The starting design was a nanobody that sat against the strands and adjoining loops of co-chaperonin GroES from an uncultured virus. Every structure and outcome described here was computed, not measured.

Target sequence: MKEIIPLGDKVVIKPIEETETQYGNIVVPDLGKEKPSMGEVVAAGKGRLSEYGKFIGTTVQVGDTVVVPNFGAQKVFVEGEEYLVCREQDIMCVIKETKQEDDK

Starting nanobody: QVQLVESGGGSVQAGGSLRLSCAASGQTSSIYEMGWFRQAPGKEREGVAALNLNSGRRYYADSVKGRFTVSLDNAKNTVYLQMNSLKPEDTALYYCAARVRVERGGAEIPGPEYWGQGTQVTVSA

Structure prediction before any mutation:
């Protein structure tokens, strides 16, 4: 089928419905008229060149769960499926399961 | 390339338990999700459980929630499916699957899916 290949530092995100996401005590705030979206990274550009010619690589990976604001991400529909495309710098955070330290 | 080998299938009476294993080998660092699917005779293959290796998020089909648990042993690159309170309708050929990431055109994107050959689970009434 069709692939979305992001350029530069762009990241493609498949939205996750918030009602099925549970990460312990982590709550994504509802600010009334702006609600951050959660999603899974489904493609990530490898990076961009700075104005000084230095390569700045992206750090998110395919499979990461991320939070983005609703503003600043472009909605794209491919074959009836909704995706969000934004720059990596527009991603608010990556949600990861933290390994508990159990040294005794 | 990634190879997946399932084990742990067998026959059990209703109410019993089984633990399936799926060992991954090859280029396992590219795997970002592993999961279990099943196919009963005359039915379409359906997803059972999955584990996202990046986020730790676990997914379950409604028909198995509360009875099945997916887990990972990172040291052995092995995903387990603990199946409790088994029912005759759980009888199926169970497949392990893995999703990998690859580089294409200067981007990281999903690569091909890899599948094991399956392990049979039979639950007697």
């Amino acid at each position: 089928m069709k692939e979305i290949i992001p350029l530069g530092d762009k990241v493609v995100i498949k939205p996750i419905e918030e009602t099925e996401t549970q990460y312990g005590n982590i709550v994504v705030p509802d600010l009334g008229k702006e609600k951050p979206s959660m999603g899974e990274v489904v493609a990530a550009g490898k990076g961009r060149l700075s104005e000084y010619g230095k390569f700045i690589g992206t750090t998110v990976q395919v499979g990461d769960t991320v939070v983005v604001p609703n503003f600043g991400a472009q909605k794209v529909f491919v074959e009836g499926e909704e995706y969000l495309v934004c720059r990596e710098q527009d991603i608010m955070c990556v949600i990861k399961e933290t390994k508990q330290e159990d040294d005794k | 390339q990634v190879q997946l080998v399932e084990s742990g299938g067998g026959s059990v009476q209703a109410g019993g338990s089984l633990r399936l294993s799926c060992a991954a080998s090859g280029q396992t660092s590219s795997i970002y999700e592993m999961g279990w699917f099943r196919q009963a005779p005359g039915k379409e293959r359906e997803g059972v459980a999955a584990l996202n290796l990046n986020s730790g998020r676990r997914y379950y089909a409604d028909s198995v929630k509360g009875r099945f648990t997916v887990s990972l042993d990172n040291a052995k690159n092995t995903v387990y499916l603990q199946m409790n309170s088994l029912k005759p309708e759980d009888t199926a050929l169970y497949y392990c699957a893995a999703r990998v990431r690859v580089e294409r055109g200067g981007a990281e994107i999903p690569g091909p899916e890899y599948w094991g050959q399956g392990t049979q689970v039979t639950v007697s009434a």

Residues are numbered sequentially along each chain, not by an antibody scheme. In CDR3, Gly106 and Glu108 formed backbone hydrogen bonds with target Lys46 and Ala44, respectively, Arg101 lay against target Gln61 and Val62, and Arg104 made a salt bridge with target Glu3. CDR2 met target Gly63, Asp64 and Glu97. In CDR1, Tyr32 rested on target Val62 and Gly63, while Glu33 sat near the like-charged target Glu40.

The first mutant, p.Val100Pro in CDR3, was far less likely to bind than the starting design, by the model. Val100 had no steady contact with the target, so contacts did not explain why the mutant could not be placed reliably. Proline restricts the backbone and removes its amide hydrogen, which may have distorted the loop.

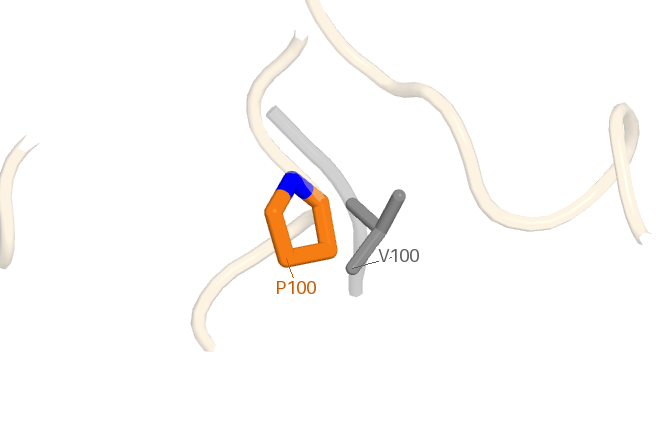
The p.Val100Pro mutant is laid onto the earlier pose, with the old side chain gray and the new one orange; target residues, blue in close-ups, are too distant to appear. Here and below, any dashes link polar atoms that lie close in one sampled model; some don't hold up in repeat predictions, and the text doesn't count them.

In CDR2, p.Asn54Thr lowered the predicted likelihood of binding. Asn54 had touched target Gly63 and hydrogen-bonded to target Asp64, whereas the mutant had no well-defined position. In this sequence background, the shorter, branched threonine may have been unable to make up for that bond.

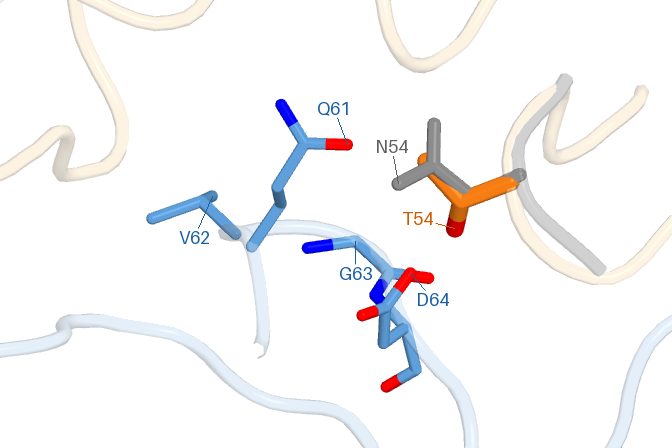
The p.Asn54Thr mutant is overlaid on the earlier pose beside target Gln61 to Asp64.

Together, p.Arg58Lys in CDR2 and p.Ala107Ser in CDR3 made modelled binding less likely. Arg58 had formed a salt bridge with target Glu97, and Ala107 had rested on target Pro6; the mutant's placement was uncertain. Lysine keeps the charge with fewer hydrogen-bonding options, and serine brings a hydroxyl to a nonpolar contact, so either could have been responsible.

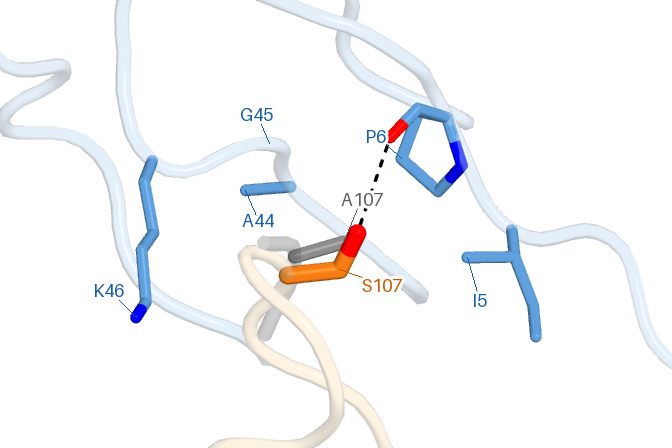
The p.Ala107Ser substitution is shown with target Ile5, Pro6 and Ala44 to Lys46.

With p.Arg101Asn in CDR3, the model judged binding much less likely. Arginine had lain along target Gln61 and Val62 and hydrogen-bonded to the latter's backbone. Asparagine was probably too short to do both, although no dependable arrangement emerged to confirm this.

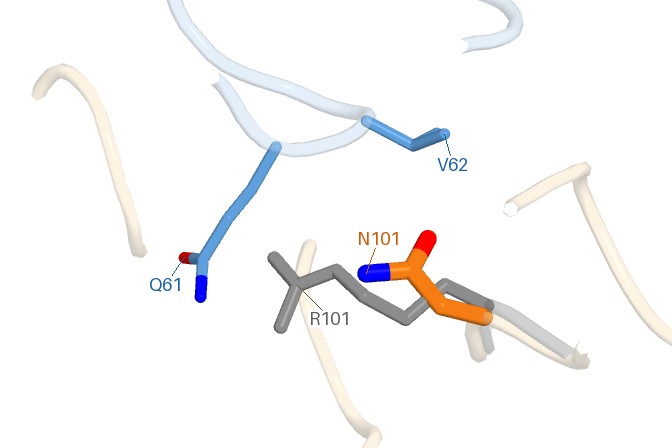
The p.Arg101Asn substitution appears beside target Gln61 and Val62.

The CDR2 mutant p.Ser55Lys was far less likely to bind in the prediction, which left its position unresolved. Ser55 had paired backbone to backbone with target Glu97. Lysine can make the same bond in principle, so its length or charge may have been the difficulty where the chains approached closely.

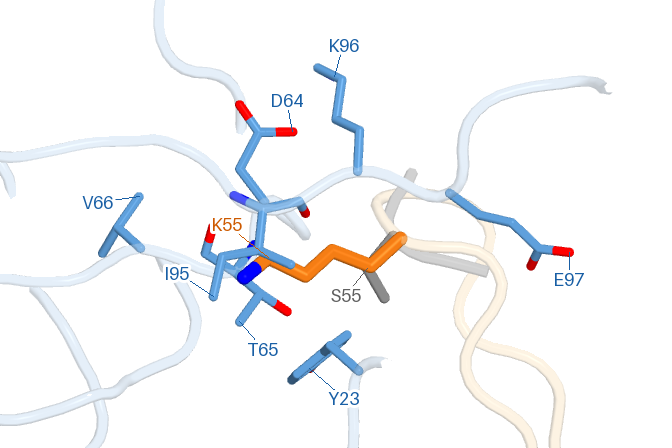
The p.Ser55Lys mutant is laid onto the earlier pose among target residues including Asp64, Thr65, Lys96 and Glu97.

The substitution p.Arg101Leu sharply reduced the computed chance of binding, and no trustworthy complex was obtained. Leucine offers nonpolar surface, but its side chain cannot replace arginine's hydrogen bond to the backbone of target Val62. Taken with the asparagine result, this suggested a need for both reach and a hydrogen-bond donor.

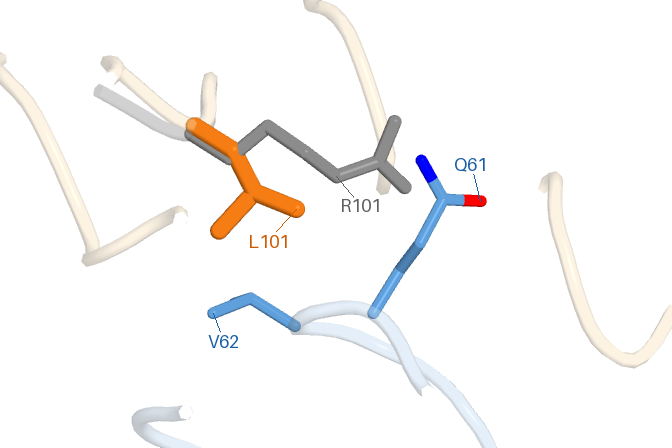
The p.Arg101Leu mutant is overlaid on the earlier pose next to target Gln61 and Val62.

A CDR3 mutant combining p.Val102Ile and p.Glu108Tyr was more likely to bind, by the model, and became the best design so far. Position 102 had no lasting target contact before or after. Tyr108 kept the backbone bond to target Ala44, but leaned on target Lys46 in place of glutamate's contacts with target Gln61 and Val62. An aromatic ring can lie favorably along the hydrocarbon part of a lysine. In the framework, Leu72 gained a backbone bond to target Lys104, and Asp73 gained packing and a salt bridge with the same residue. Both substitutions were carried forward, and neither could be credited alone.

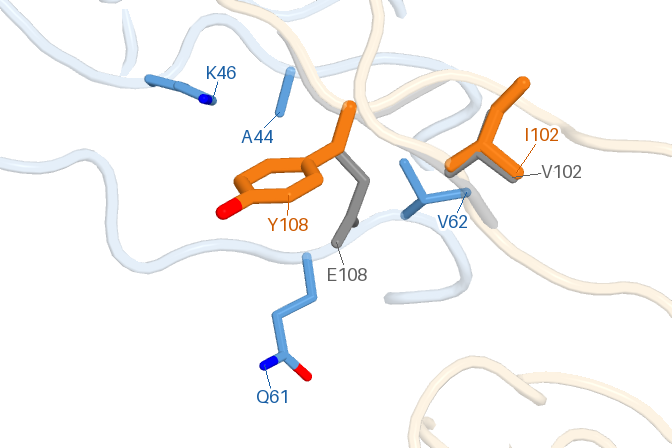
The p.Glu108Tyr and p.Val102Ile substitutions are shown with target Ala44, Lys46, Gln61 and Val62.

Adding p.Asn54His and p.Ala107Phe to that design made predicted binding far less likely. Asn54 had by then been hydrogen-bonding with target Gln61, Val62, Asp64 and Lys96, while Ala107 still met target Pro6. The mutant could not be positioned with confidence. Either new ring might have crowded a site that had held a smaller side chain.

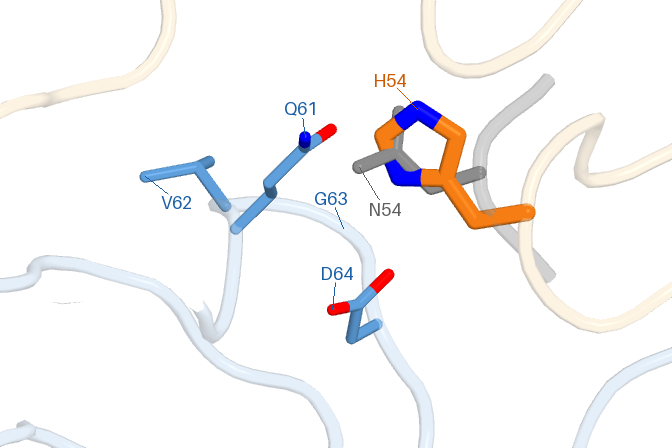
The p.Asn54His substitution is drawn beside target Gln61 to Asp64.

Made in the design carrying Ile102 and Tyr108, p.Asn54Thr raised the modelled likelihood of binding and was kept. Threonine gave up the hydrogen bonds to target Gln61 and Asp64, yet stayed against target Gly63 and Asp64 and retained the bonds to target Val62 and Lys96. Elsewhere, binder Arg99 gained a salt bridge with target Glu40, and binder Lys76 no longer sat near the like-charged target Lys104. These indirect changes may have outweighed the local losses. The same substitution had fared worse in the starting design, so its effect depended on the surrounding sequence.

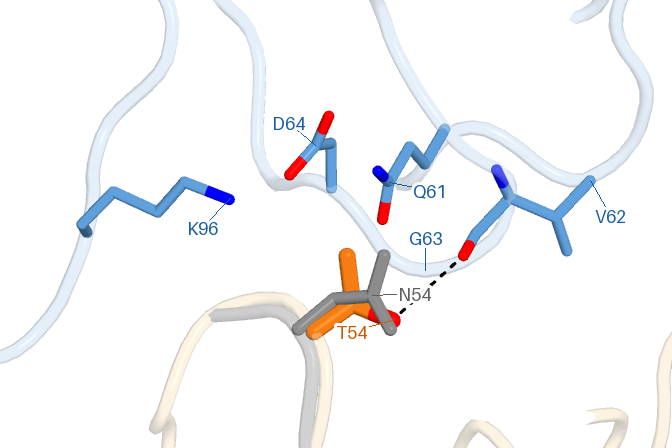
The p.Asn54Thr substitution appears with target Gln61 to Asp64 and Lys96.

The CDR3 mutant p.Pro110Ala was computed to be more likely to bind, making it the best design so far. Alanine preserved proline's contact with target Val42 and added a backbone hydrogen bond to it, probably because alanine has the amide hydrogen that proline lacks. Binder Asn52 also gained a hydrogen bond to target Glu40, and binder Arg101 gained packing and a hydrogen bond with target Gln61. The links from binder Thr54 to target Val62 and from binder Arg99 to target Glu40 were lost.

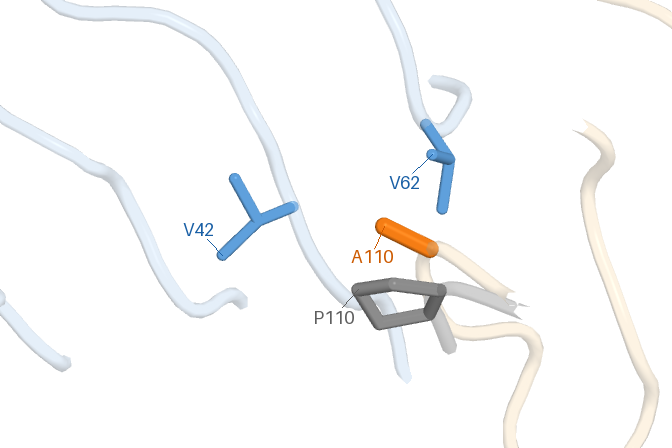
The p.Pro110Ala substitution is shown with target Val42 and Val62.

On this background, p.Val100Pro made binding much less likely, by the model. Again the valine had no persistent target contact, and again the mutant found no reliable placement. The repetition supported an indirect role for this position in shaping CDR3.

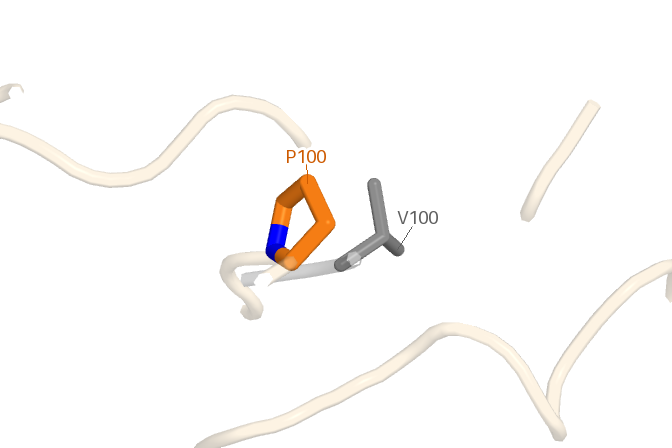
The p.Val100Pro mutant is laid onto the earlier pose, with no target residue near enough to draw.

The predicted chance of binding fell with p.Glu103Val in CDR3. Glu103 had both touched target Lys46 and formed a salt bridge with it, and valine kept only the packing. Binder Arg101 also lost its packing against target Gln61, though Thr54 recovered its bond to target Val62. The charge pair seemed to supply something that nonpolar contact could not.

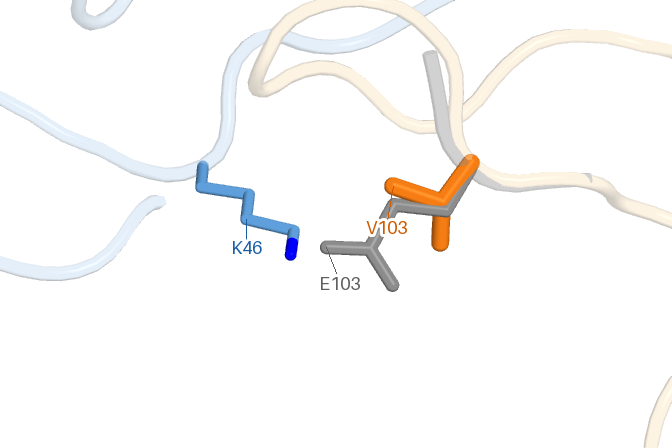
The p.Glu103Val substitution is drawn next to target Lys46.

A mutant with p.Gly56Glu in CDR2 and p.Gly105Ile in CDR3 was far less likely to bind, according to the model. The glycines had only grazed target Glu97 and Lys46, respectively. Glu56 formed a salt bridge with target Lys99, and Ile105 brushed target Ile5. Binder Arg58 traded target Gln100 and Asp103 for Asp102, while Leu72 lost its bond to target Asp103. Either glycine may have permitted a backbone shape that larger residues resist; a new salt bridge was no guarantee of improvement.

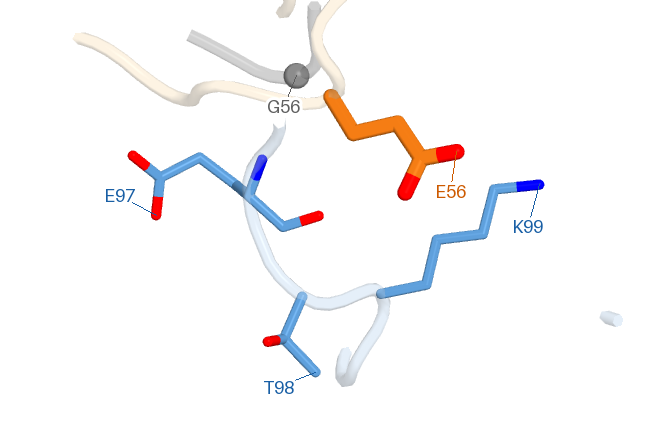
The p.Gly56Glu substitution appears beside target Glu97, Thr98 and Lys99.

After p.Ser55Thr, the nanobody was about as likely to bind as before in the prediction, and Ser55 was retained. Threonine held the backbone bond to target Glu97 and added contact with target Asp64. Target Glu40 lost both its hydrogen bond with binder Asn52 and its unfavorable proximity to binder Glu33, changes that may have offset each other.

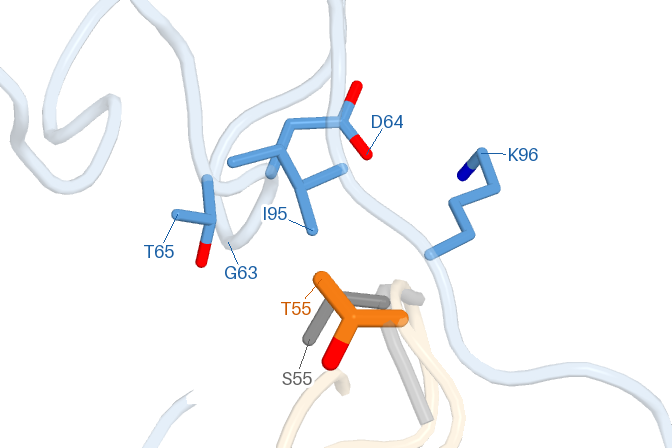
The p.Ser55Thr substitution is shown among target Gly63 to Thr65, Ile95 and Lys96.

The model rated p.Arg58Gln less likely to bind than the best design so far. Arg58 had rested on target Gln100 and paired with target Asp103, whereas neutral glutamine merely skimmed target Thr21. Binder Leu72 also lost its bonds to target Asp103 and Lys104, suggesting that arginine helped hold the target's C-terminal tail against the framework.

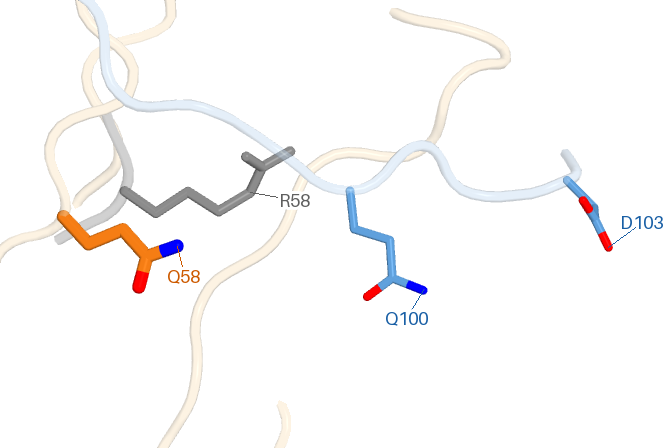
The p.Arg58Gln substitution is drawn with target Gln100 and Asp103.

Reversing a charge through p.Arg101Glu left the nanobody less likely to bind, by the model. Glutamate still touched target Val62 but lost the hydrogen bond to its backbone and the contacts with target Gln61. Binder Asn52 and Thr54 gained contacts nearby, while Leu72 lost its bond to target Lys104. Like asparagine and leucine, glutamate lacks arginine's combination of length and hydrogen-bond donors, a plausible common cause.

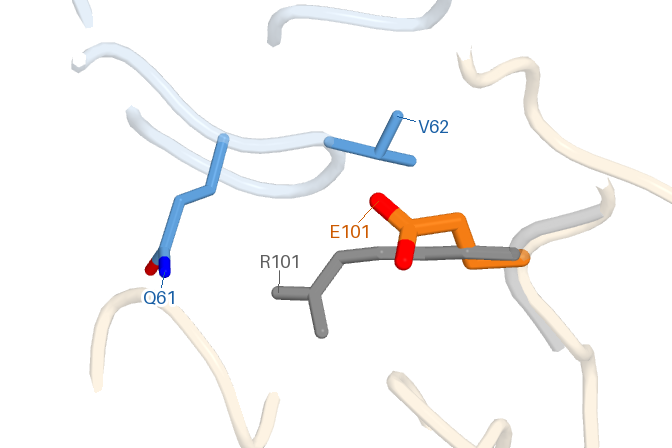
The p.Arg101Glu substitution appears with target Gln61 and Val62.

In CDR3, p.Arg104His decreased the computed likelihood of binding. Histidine stayed against target Ile5 but, being shorter and mostly uncharged, did not keep the salt bridge with target Glu3, which probably contributed. Binder Ile109 and Ala110 also lost packing with target Glu3 and Val42, respectively, while binder Arg57 gained contact with target Thr65.

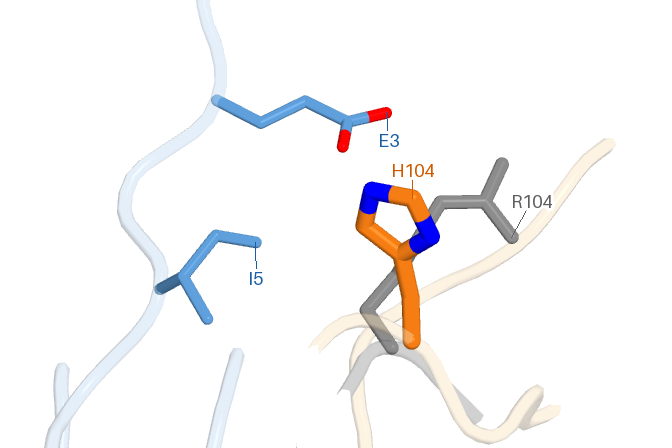
The p.Arg104His substitution is shown beside target Glu3 and Ile5.

The best design overall carried p.Asn54Thr, p.Val102Ile, p.Glu108Tyr and p.Pro110Ala. By the model, it was far more likely to bind than the starting design, and its interface was predicted with moderate confidence.

Final nanobody: QVQLVESGGGSVQAGGSLRLSCAASGQTSSIYEMGWFRQAPGKEREGVAALNLTSGRRYYADSVKGRFTVSLDNAKNTVYLQMNSLKPEDTALYYCAARVRIERGGAYIAGPEYWGQGTQVTVSA

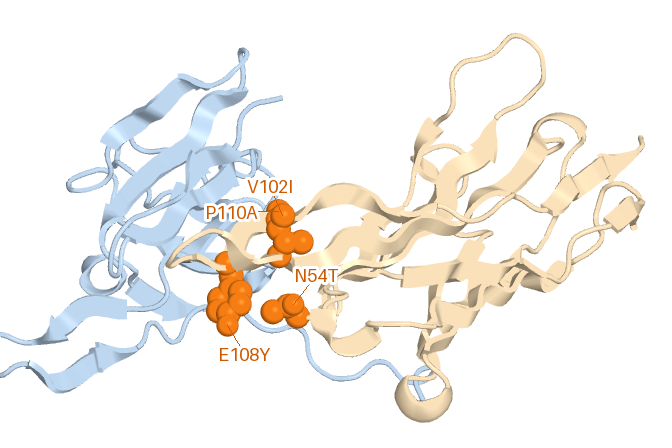
The whole final complex is shown with the target pale blue, the binder pale orange and the side chains that differ from the start as orange spheres.

Against this target, the predictions favored a CDR3 whose backbone bonded to target Lys46, Ala44 and Val42 through Gly106, Tyr108 and Ala110, with Tyr108 tested only alongside Ile102. They favored a long hydrogen-bond donor, Arg101, at target Gln61 and Val62, and complementary charges around it: Glu103 for target Lys46, Arg104 for target Glu3, and Arg58 for the target's acidic tail, which also met framework residues 71 to 73. Compact polar side chains suited CDR2, with serine or threonine at 55 and, once Ile102 and Tyr108 were present, threonine at 54.

The predictions disfavored proline at binder positions 100 and 110, lysine at 55, every tested replacement of Arg101, and removal of the charges at 58, 103 and 104. Larger residues at 54 and 107, or in place of Gly56 and Gly105, were also disfavored, although that evidence came only from paired substitutions.